Engineer: The target is phosphopantetheine adenylyltransferase from Cutibacterium acnes: MKAVFSGSFDPITLGHVDIVTRAAELIDEVVVGVAVNSAKNGIFSMDERVAFVKDAVADIPGVEVALVDGLLVDFCTEMGADAIIRGLRFGGDFDYELQMAHLNKAMSGIETILLPAGREFGTISSSMIRSAACNGGNVSEFVPGMVNTALHERFPH

The starting nanobody, numbered sequentially rather than by an antibody scheme, is: QVQLQESGGGLVQAGGSLRLSCAASGRTDSIILMGWFRQAPGKEREFVAAISWIGGNTYDADSVKGRFAISRDNAKNTVYLQMNSLKPEDTAVYYCAAFAPDDGDYDYGVFPYWGQGTQVTVSS

Predicted starting complex, target first:
Amino acid sequence: MKAVFSGSFDPITLGHVDIVTRAAELIDEVVVGVAVNSAKNGIFSMDERVAFVKDAVADIPGVEVALVDGLLVDFCTEMGADAIIRGLRFGGDFDYELQMAHLNKAMSGIETILLPAGREFGTISSSMIRSAACNGGNVSEFVPGMVNTALHERFPH
Amino acid sequence: QVQLQESGGGLVQAGGSLRLSCAASGRTDSIILMGWFRQAPGKEREFVAAISWIGGNTYDADSVKGRFAISRDNAKNTVYLQMNSLKPEDTAVYYCAAFAPDDGDYDYGVFPYWGQGTQVTVSS
Repeated sequence: MKAVFSGSFDPITLGHVDIVTRAAELIDEVVVGVAVNSAKNGIFSMDERVAFVKDAVADIPGVEVALVDGLLVDFCTEMGADAIIRGLRFGGDFDYELQMAHLNKAMSGIETILLPAGREFGTISSSMIRSAACNGGNVSEFVPGMVNTALHERFPH
Repeated sequence: QVQLQESGGGLVQAGGSLRLSCAASGRTDSIILMGWFRQAPGKEREFVAAISWIGGNTYDADSVKGRFAISRDNAKNTVYLQMNSLKPEDTAVYYCAAFAPDDGDYDYGVFPYWGQGTQVTVSS
């Protein structure tokens, strides 16, 4: 079984790493798909985001990293993936995730697997990390070391 | 951010044809997919057809394959659904949808925008 976990990863968080790690324990092959297009309020380049993701998942067996340009379901078809993986956080929109899962299934036949965020990561998102770091907050407990260093370089205090 | 206006619905006899239109306005430069869904009374909304904004790939539900064709006019930010060989089972409210990257509500993914719907009725 091959599955794709996609996102902008601007930046990747320990919540994302938790989801990938748990997915790799259940699924033979996991592709972490880094979206070419970042969020409008993103802070890291595509090359930076890819480097962070590769570093963060380097030691997880059965995980590879790739770029996603265009529709996720077209990427999944090209990769021969059977499923999409999505994480669910506290305050996340389950109705949105269900709607997208149904659309992706209808368009491509590809199923979506929803994994609840670990309790320690239930409220963490990339946007919250960007905001906290920008305002001098300490985010070291919520991001990989390479990401933490890059955030300090971007927002010196 | 994206507003959608459907038109072209109506009453038609079985075996007939209709063409639906959906015009997009607002922040249309971020749209990556547009399409059509339908909902018959007492049933859940189901996918009908979609077209990718870049590349022009089309996707059709099995129930309409060979009978319906989706197309687009980039100059007018408009998609069309040509419906041929209509059956009474095609009777539903048809909704246009546009999908664009998340604009701040979530960290990733795409966000659907919906039209108000247009009624299609196929008489036997």

How does it sit?

Analyst: All structures and outcomes here are computed, not measured. Residues from its CDR loops and framework cover a greasy target patch of Leu71, Met100, Leu103 and Met107. Nearby, its Tyr59 hydrogen-bonds to target Asp74, and its Asp107 forms a salt bridge with target Arg89.

Engineer: In CDR1, Ile32 rests against target Leu71. What about isoleucine 32 to valine?

Analyst: Predicted affinity holds steady. Valine only grazes Leu71, suggesting that contact contributes little.

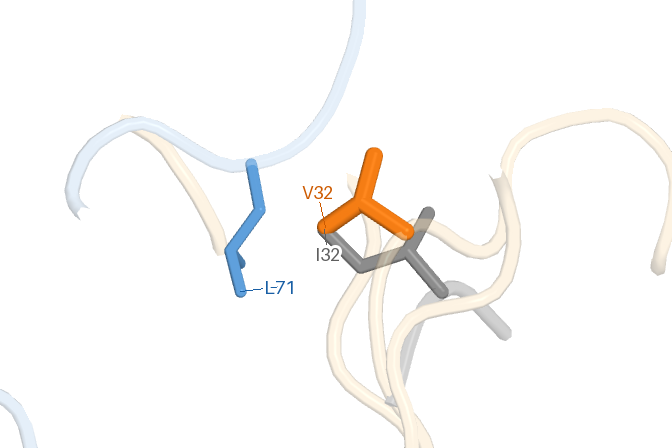
Isoleucine 32 to valine beside target Leu71, with the old side chain gray, the new orange and target residues blue. Only one of the repeated predictions is pictured each time, with dashes for its possible hydrogen bonds; the description keeps to bonds found in a majority of the models.

Engineer: In CDR3, Val110 touches target Met100, and its backbone hydrogen-bonds to target Tyr96. Valine 110 to threonine?

Analyst: A predicted loss, with no reliable placement. Threonine is similar in shape, so its hydroxyl may be unwelcome beside methionine.

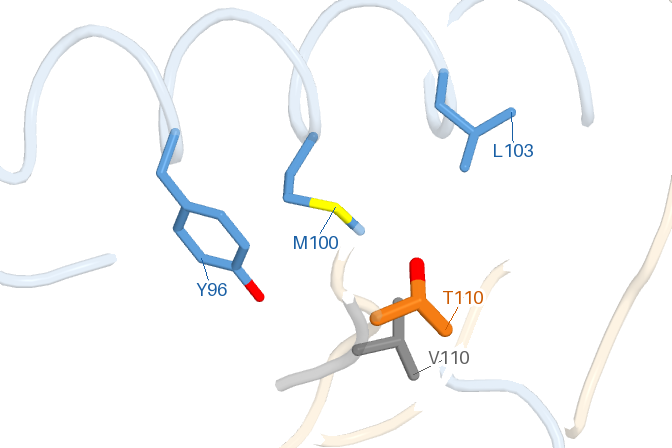
Valine 110 to threonine, with target Tyr96, Met100 and Leu103.

Engineer: Phe111 brushes target Tyr96, and Pro112 leans on it. What of phenylalanine 111 to tryptophan with proline 112 to arginine?

Analyst: That design ranks worse, and its pose is uncertain. Added bulk or charge could be responsible; the two substitutions can't be separated.

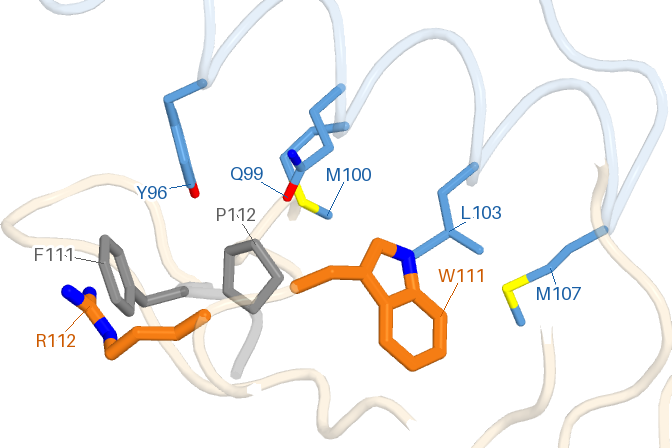
Phenylalanine 111 to tryptophan and proline 112 to arginine, overlaid on the earlier pose near target Tyr96 and Met100.

Engineer: CDR3's Phe99 lies against target Met100 and Leu103. Phenylalanine 99 to glutamate?

Analyst: Predicted affinity falls sharply, and no dependable pose emerges. Burying a carboxylate among nonpolar side chains is probably costly.

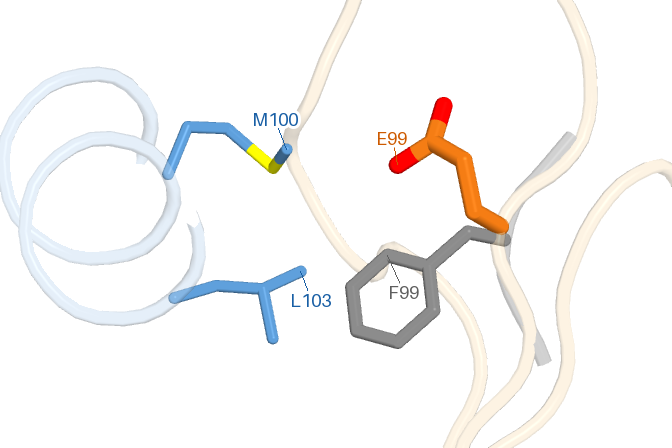
Phenylalanine 99 to glutamate, overlaid on the earlier pose beside target Met100 and Leu103.

Engineer: Tyr108, also in CDR3, contacts target Arg86. How does tyrosine 108 to valine fare?

Analyst: It ranks about level. Valine's backbone hydrogen-bonds to target Tyr96, perhaps offsetting the lost ring contact.

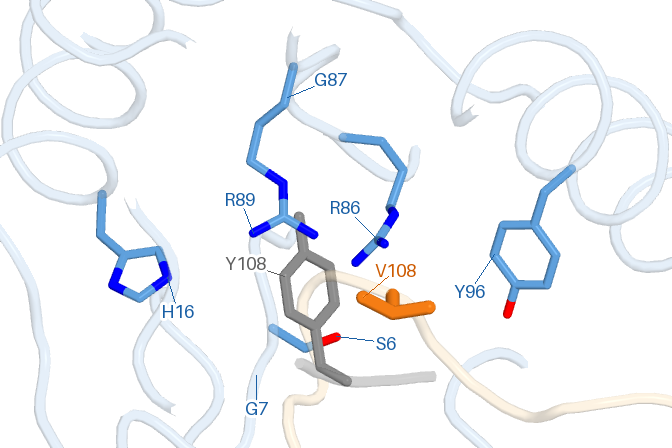
Tyrosine 108 to valine, with target Arg86 and Tyr96.

Engineer: CDR2's Tyr59 touches target Leu71 and Met107 while bonding to Asp74. Suppose tyrosine 59 to phenylalanine accompanies phenylalanine 99 to leucine, over target Met100 and Leu103?

Analyst: The predicted effect is negative, and the placement doubtful. A hydroxyl and a ring disappear together, so either might matter.

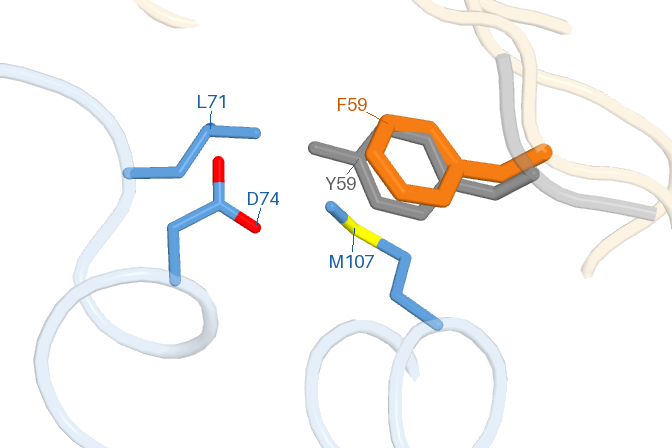
Tyrosine 59 to phenylalanine, with target Leu71, Asp74 and Met107.

Engineer: CDR1's Leu33 meets target Leu71 and Met107. Leucine 33 to asparagine?

Analyst: A large predicted loss, without a trustworthy pose. The amide likely gives up water without finding partners on this greasy surface.

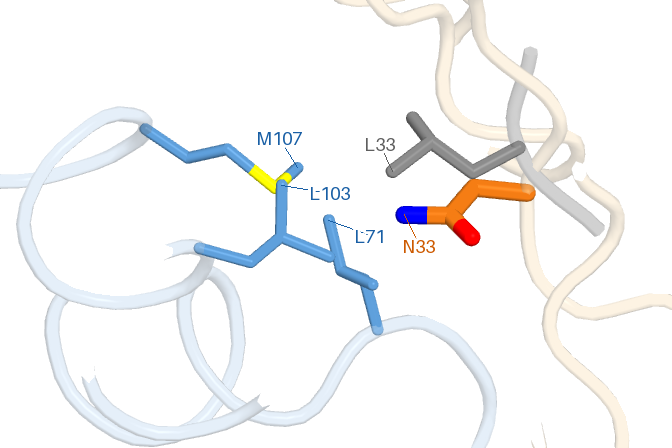
Leucine 33 to asparagine, with target Leu71, Leu103 and Met107.

Engineer: CDR3's Tyr106 lies against target Asp93, while Phe111 skims target Tyr96. Tyrosine 106 to arginine plus phenylalanine 111 to leucine?

Analyst: The pair ranks far worse. With the pose unresolved, contacts can't show which is responsible.

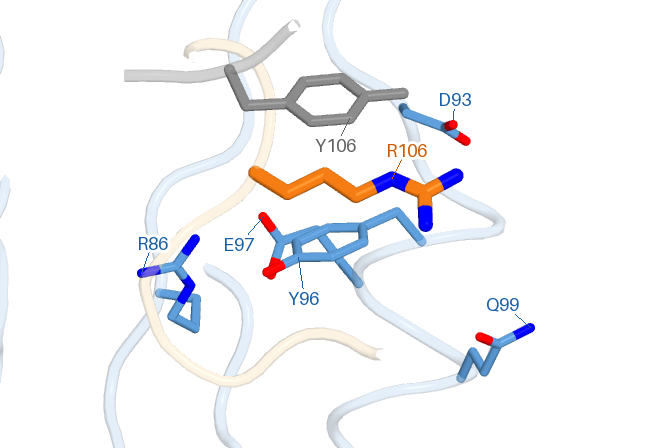
Tyrosine 106 to arginine, overlaid on the earlier pose near target Asp93 and Tyr96.

Engineer: And tyrosine 106 to arginine, by target Asp93, with isoleucine 32 to leucine, by target Leu71?

Analyst: Predicted affinity rises, and this replaces the start as the running best. Arg106 forms a salt bridge with Asp93 and lies against target Tyr96; Leu32 meets target Gly70. The nanobody's Ser52 and Asp105 gain hydrogen bonds to target Asp74 and Ser127 respectively, while its Tyr59 leaves Leu71. Charge pairing plausibly helps, though neither substitution is isolated. Suspicion for the previous loss now falls on Leu111.

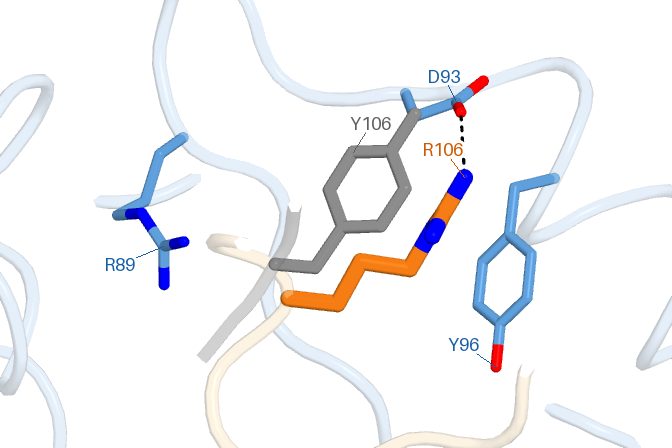
Tyrosine 106 to arginine, with target Arg89, Asp93 and Tyr96.

Engineer: Tyr59 still bonds to target Asp74 and touches Met107. Tyrosine 59 to phenylalanine alone?

Analyst: It is predicted to bind more weakly. The ring keeps Met107, but Asp74 loses its bonds to this residue and the nanobody's Ser52. The hydroxyl seems to support a small polar network.

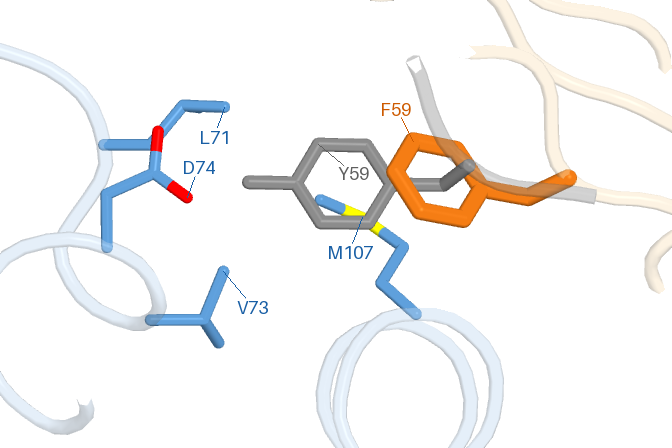
Tyrosine 59 to phenylalanine, with target Val73, Asp74 and Met107.

Engineer: With those same starting contacts, tyrosine 59 to valine?

Analyst: The predicted loss is large, and the pose unreliable. Valine lacks both hydroxyl and ring, suggesting each contributes.

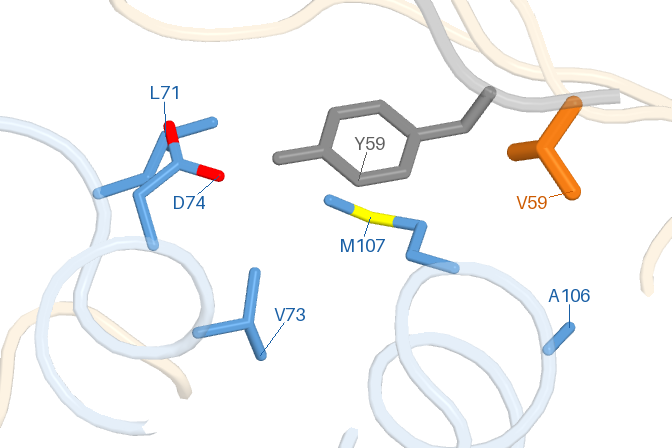
Tyrosine 59 to valine, with target Asp74 and Met107.

Engineer: Back to Val110, against target Met100 and bonded to Tyr96. Valine 110 to tyrosine?

Analyst: The ranking hardly moves. Tyrosine keeps both contacts, reaches target Leu71 and hydrogen-bonds to target Leu72's backbone, while the nanobody's Ser52 loses its bond. These changes may cancel. Unlike threonine, tyrosine carries its hydroxyl beyond a broad nonpolar ring.

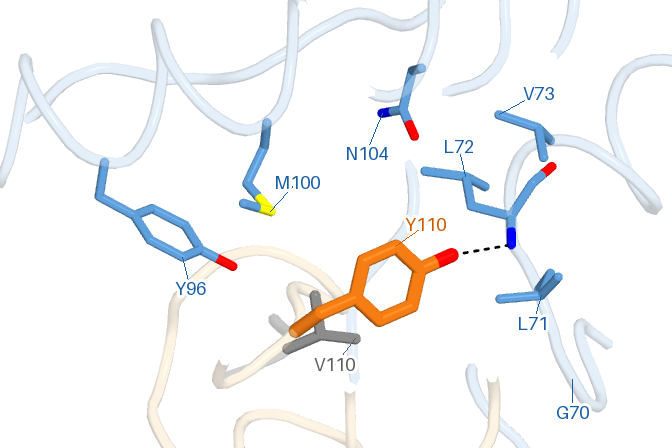
Valine 110 to tyrosine, with target Leu71, Leu72, Tyr96 and Met100.

Engineer: What about phenylalanine 99 to leucine by itself, over target Met100 and Leu103?

Analyst: The predicted effect is neutral. Leucine keeps both contacts, so nonpolar character apparently matters more than aromaticity. That points toward Phe59 in the earlier pairing, although the background differs.

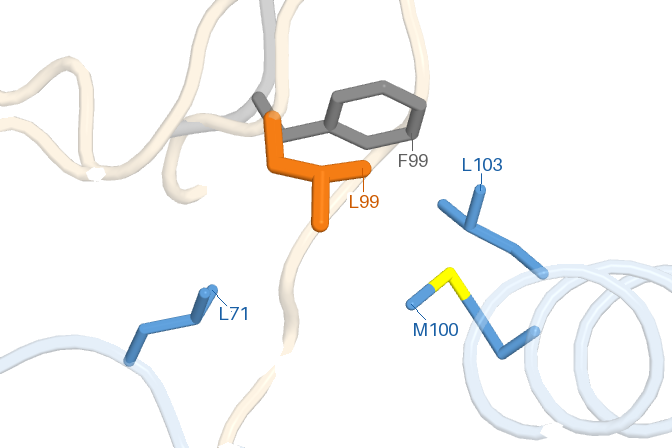
Phenylalanine 99 to leucine, with target Leu71, Met100 and Leu103.

Engineer: Leu33 still touches target Leu71 and Met107. Leucine 33 to alanine?

Analyst: A predicted gain, making this the running best. Alanine keeps only Leu71, and the nanobody's Phe47 leaves target Leu103, but CDR2's Ile54 and Asn57 now rest against target Asp69 and Asp74 respectively. A smaller side chain may let CDR2 settle closer. Asparagine's problem was thus probably polarity.

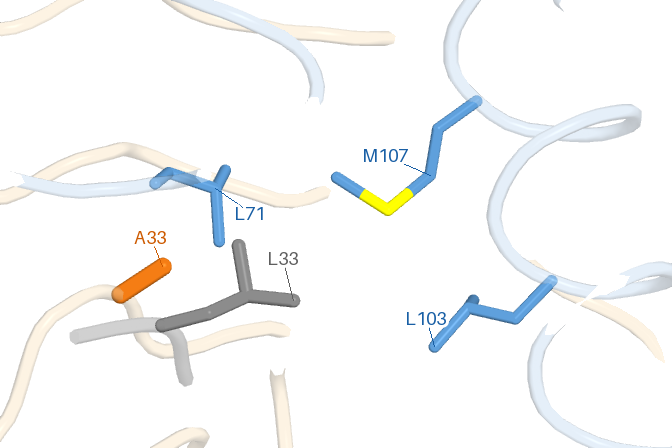
Leucine 33 to alanine, with target Leu71, Leu103 and Met107.

Engineer: Phe111 now sits firmly against target Tyr96. Phenylalanine 111 to serine?

Analyst: Predicted affinity drops steeply. Serine scarcely reaches Tyr96, the pose shifts, and the nanobody's Asn57 loses its hydrogen bond and packing with target Asp74. The ring may brace CDR3, which would also fit the loss in the Leu111 design.

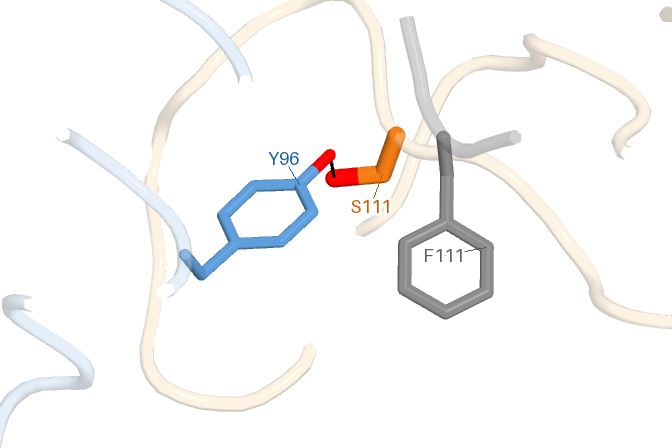
Phenylalanine 111 to serine, beside target Tyr96.

Engineer: Ile54 contacts target Asp69. Isoleucine 54 to asparagine?

Analyst: No appreciable change is predicted. Asparagine gives up Asp69 and just brushes target Asp74, so the original contact looks dispensable.

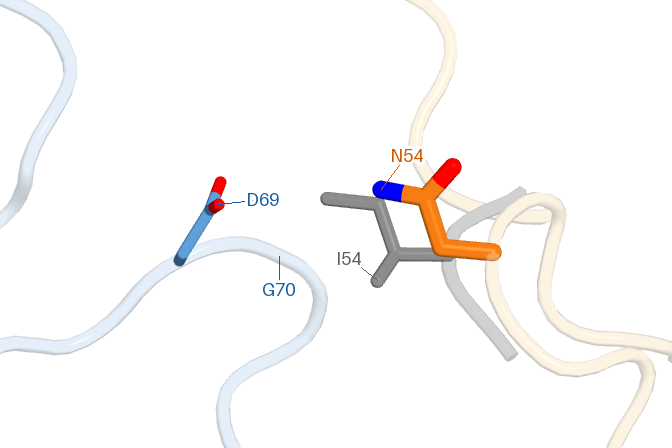
Isoleucine 54 to asparagine, with target Asp69 and Gly70.

Engineer: Pro112 now only grazes target Met100. Proline 112 to leucine?

Analyst: This design ranks better and becomes the running best. Leucine itself hardly reaches target Leu103, but the nanobody's Phe47 regains that residue, its Tyr59 meets target Val73, and its Phe99 meets target Leu71. The benefit looks indirect, perhaps from releasing proline's backbone constraint.

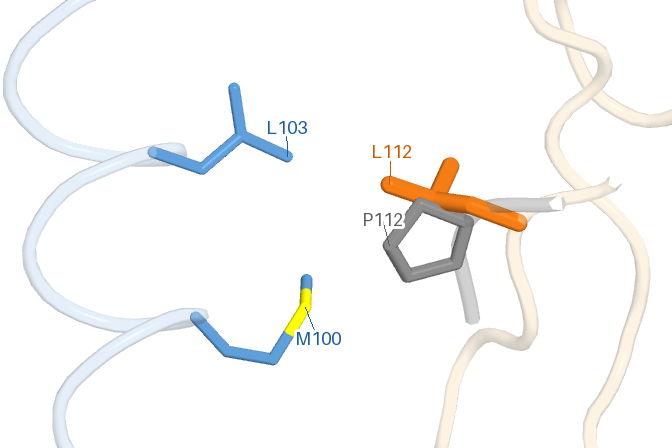
Proline 112 to leucine, with target Met100 and Leu103.

Engineer: Tyr108 now nestles among target Ser6, Gly7, Ala35, Val68 and Leu72, hydrogen-bonding to Gly70's backbone. Tyrosine 108 to serine?

Analyst: Predicted affinity is essentially unchanged, although serine leaves that pocket and only skims target Arg86. The contacts don't explain this tolerance.

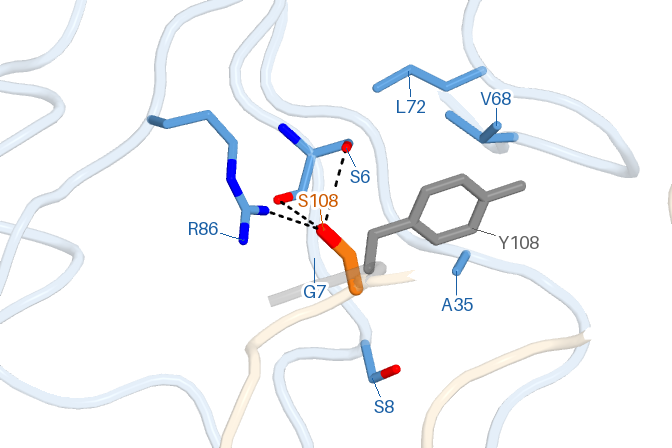
Tyrosine 108 to serine, with target Ser6, Gly7, Ala35, Val68, Leu72 and Arg86.

Engineer: Which design is best overall?

Analyst: The one carrying isoleucine 32 to leucine, leucine 33 to alanine, tyrosine 106 to arginine and proline 112 to leucine. It ranks far better than the start, with a moderately confident predicted interface: QVQLQESGGGLVQAGGSLRLSCAASGRTDSILAMGWFRQAPGKEREFVAAISWIGGNTYDADSVKGRFAISRDNAKNTVYLQMNSLKPEDTAVYYCAAFAPDDGDRDYGVFLYWGQGTQVTVSS

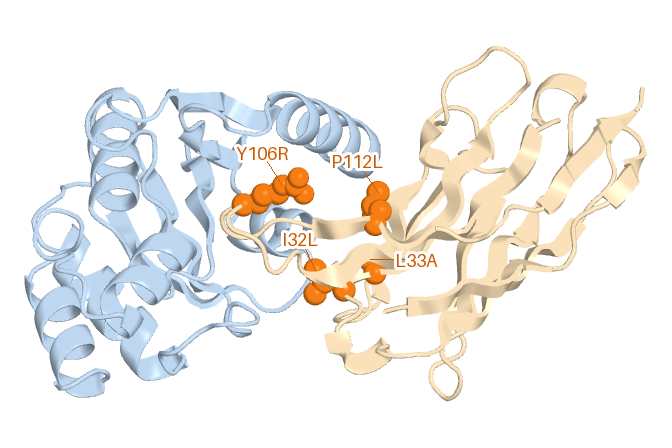
The final complex, target pale blue and nanobody pale orange, with side chains differing from the start as orange spheres.

Engineer: So what does this target want from a binder?

Analyst: The predictions favor nonpolar cover over target Leu71, Leu103 and Met107: phenylalanine or leucine at binder position 99 and a small alanine at 33, alongside framework Phe37 and Phe47. They favor binder Tyr59, with its ring on Met107 and hydroxyl on Asp74. Near target Tyr96, they prefer phenylalanine at 111 and valine or tyrosine at 110, followed by leucine at 112. Binder Arg106 and Asp107 complement target Asp93 and Arg89, though arginine's benefit appears only together with Leu32. Binder positions 32, 54 and 108 tolerate some change.

They disfavor charge at 99, short polar side chains at 33, 110 or 111, and removing Tyr59's hydroxyl or ring.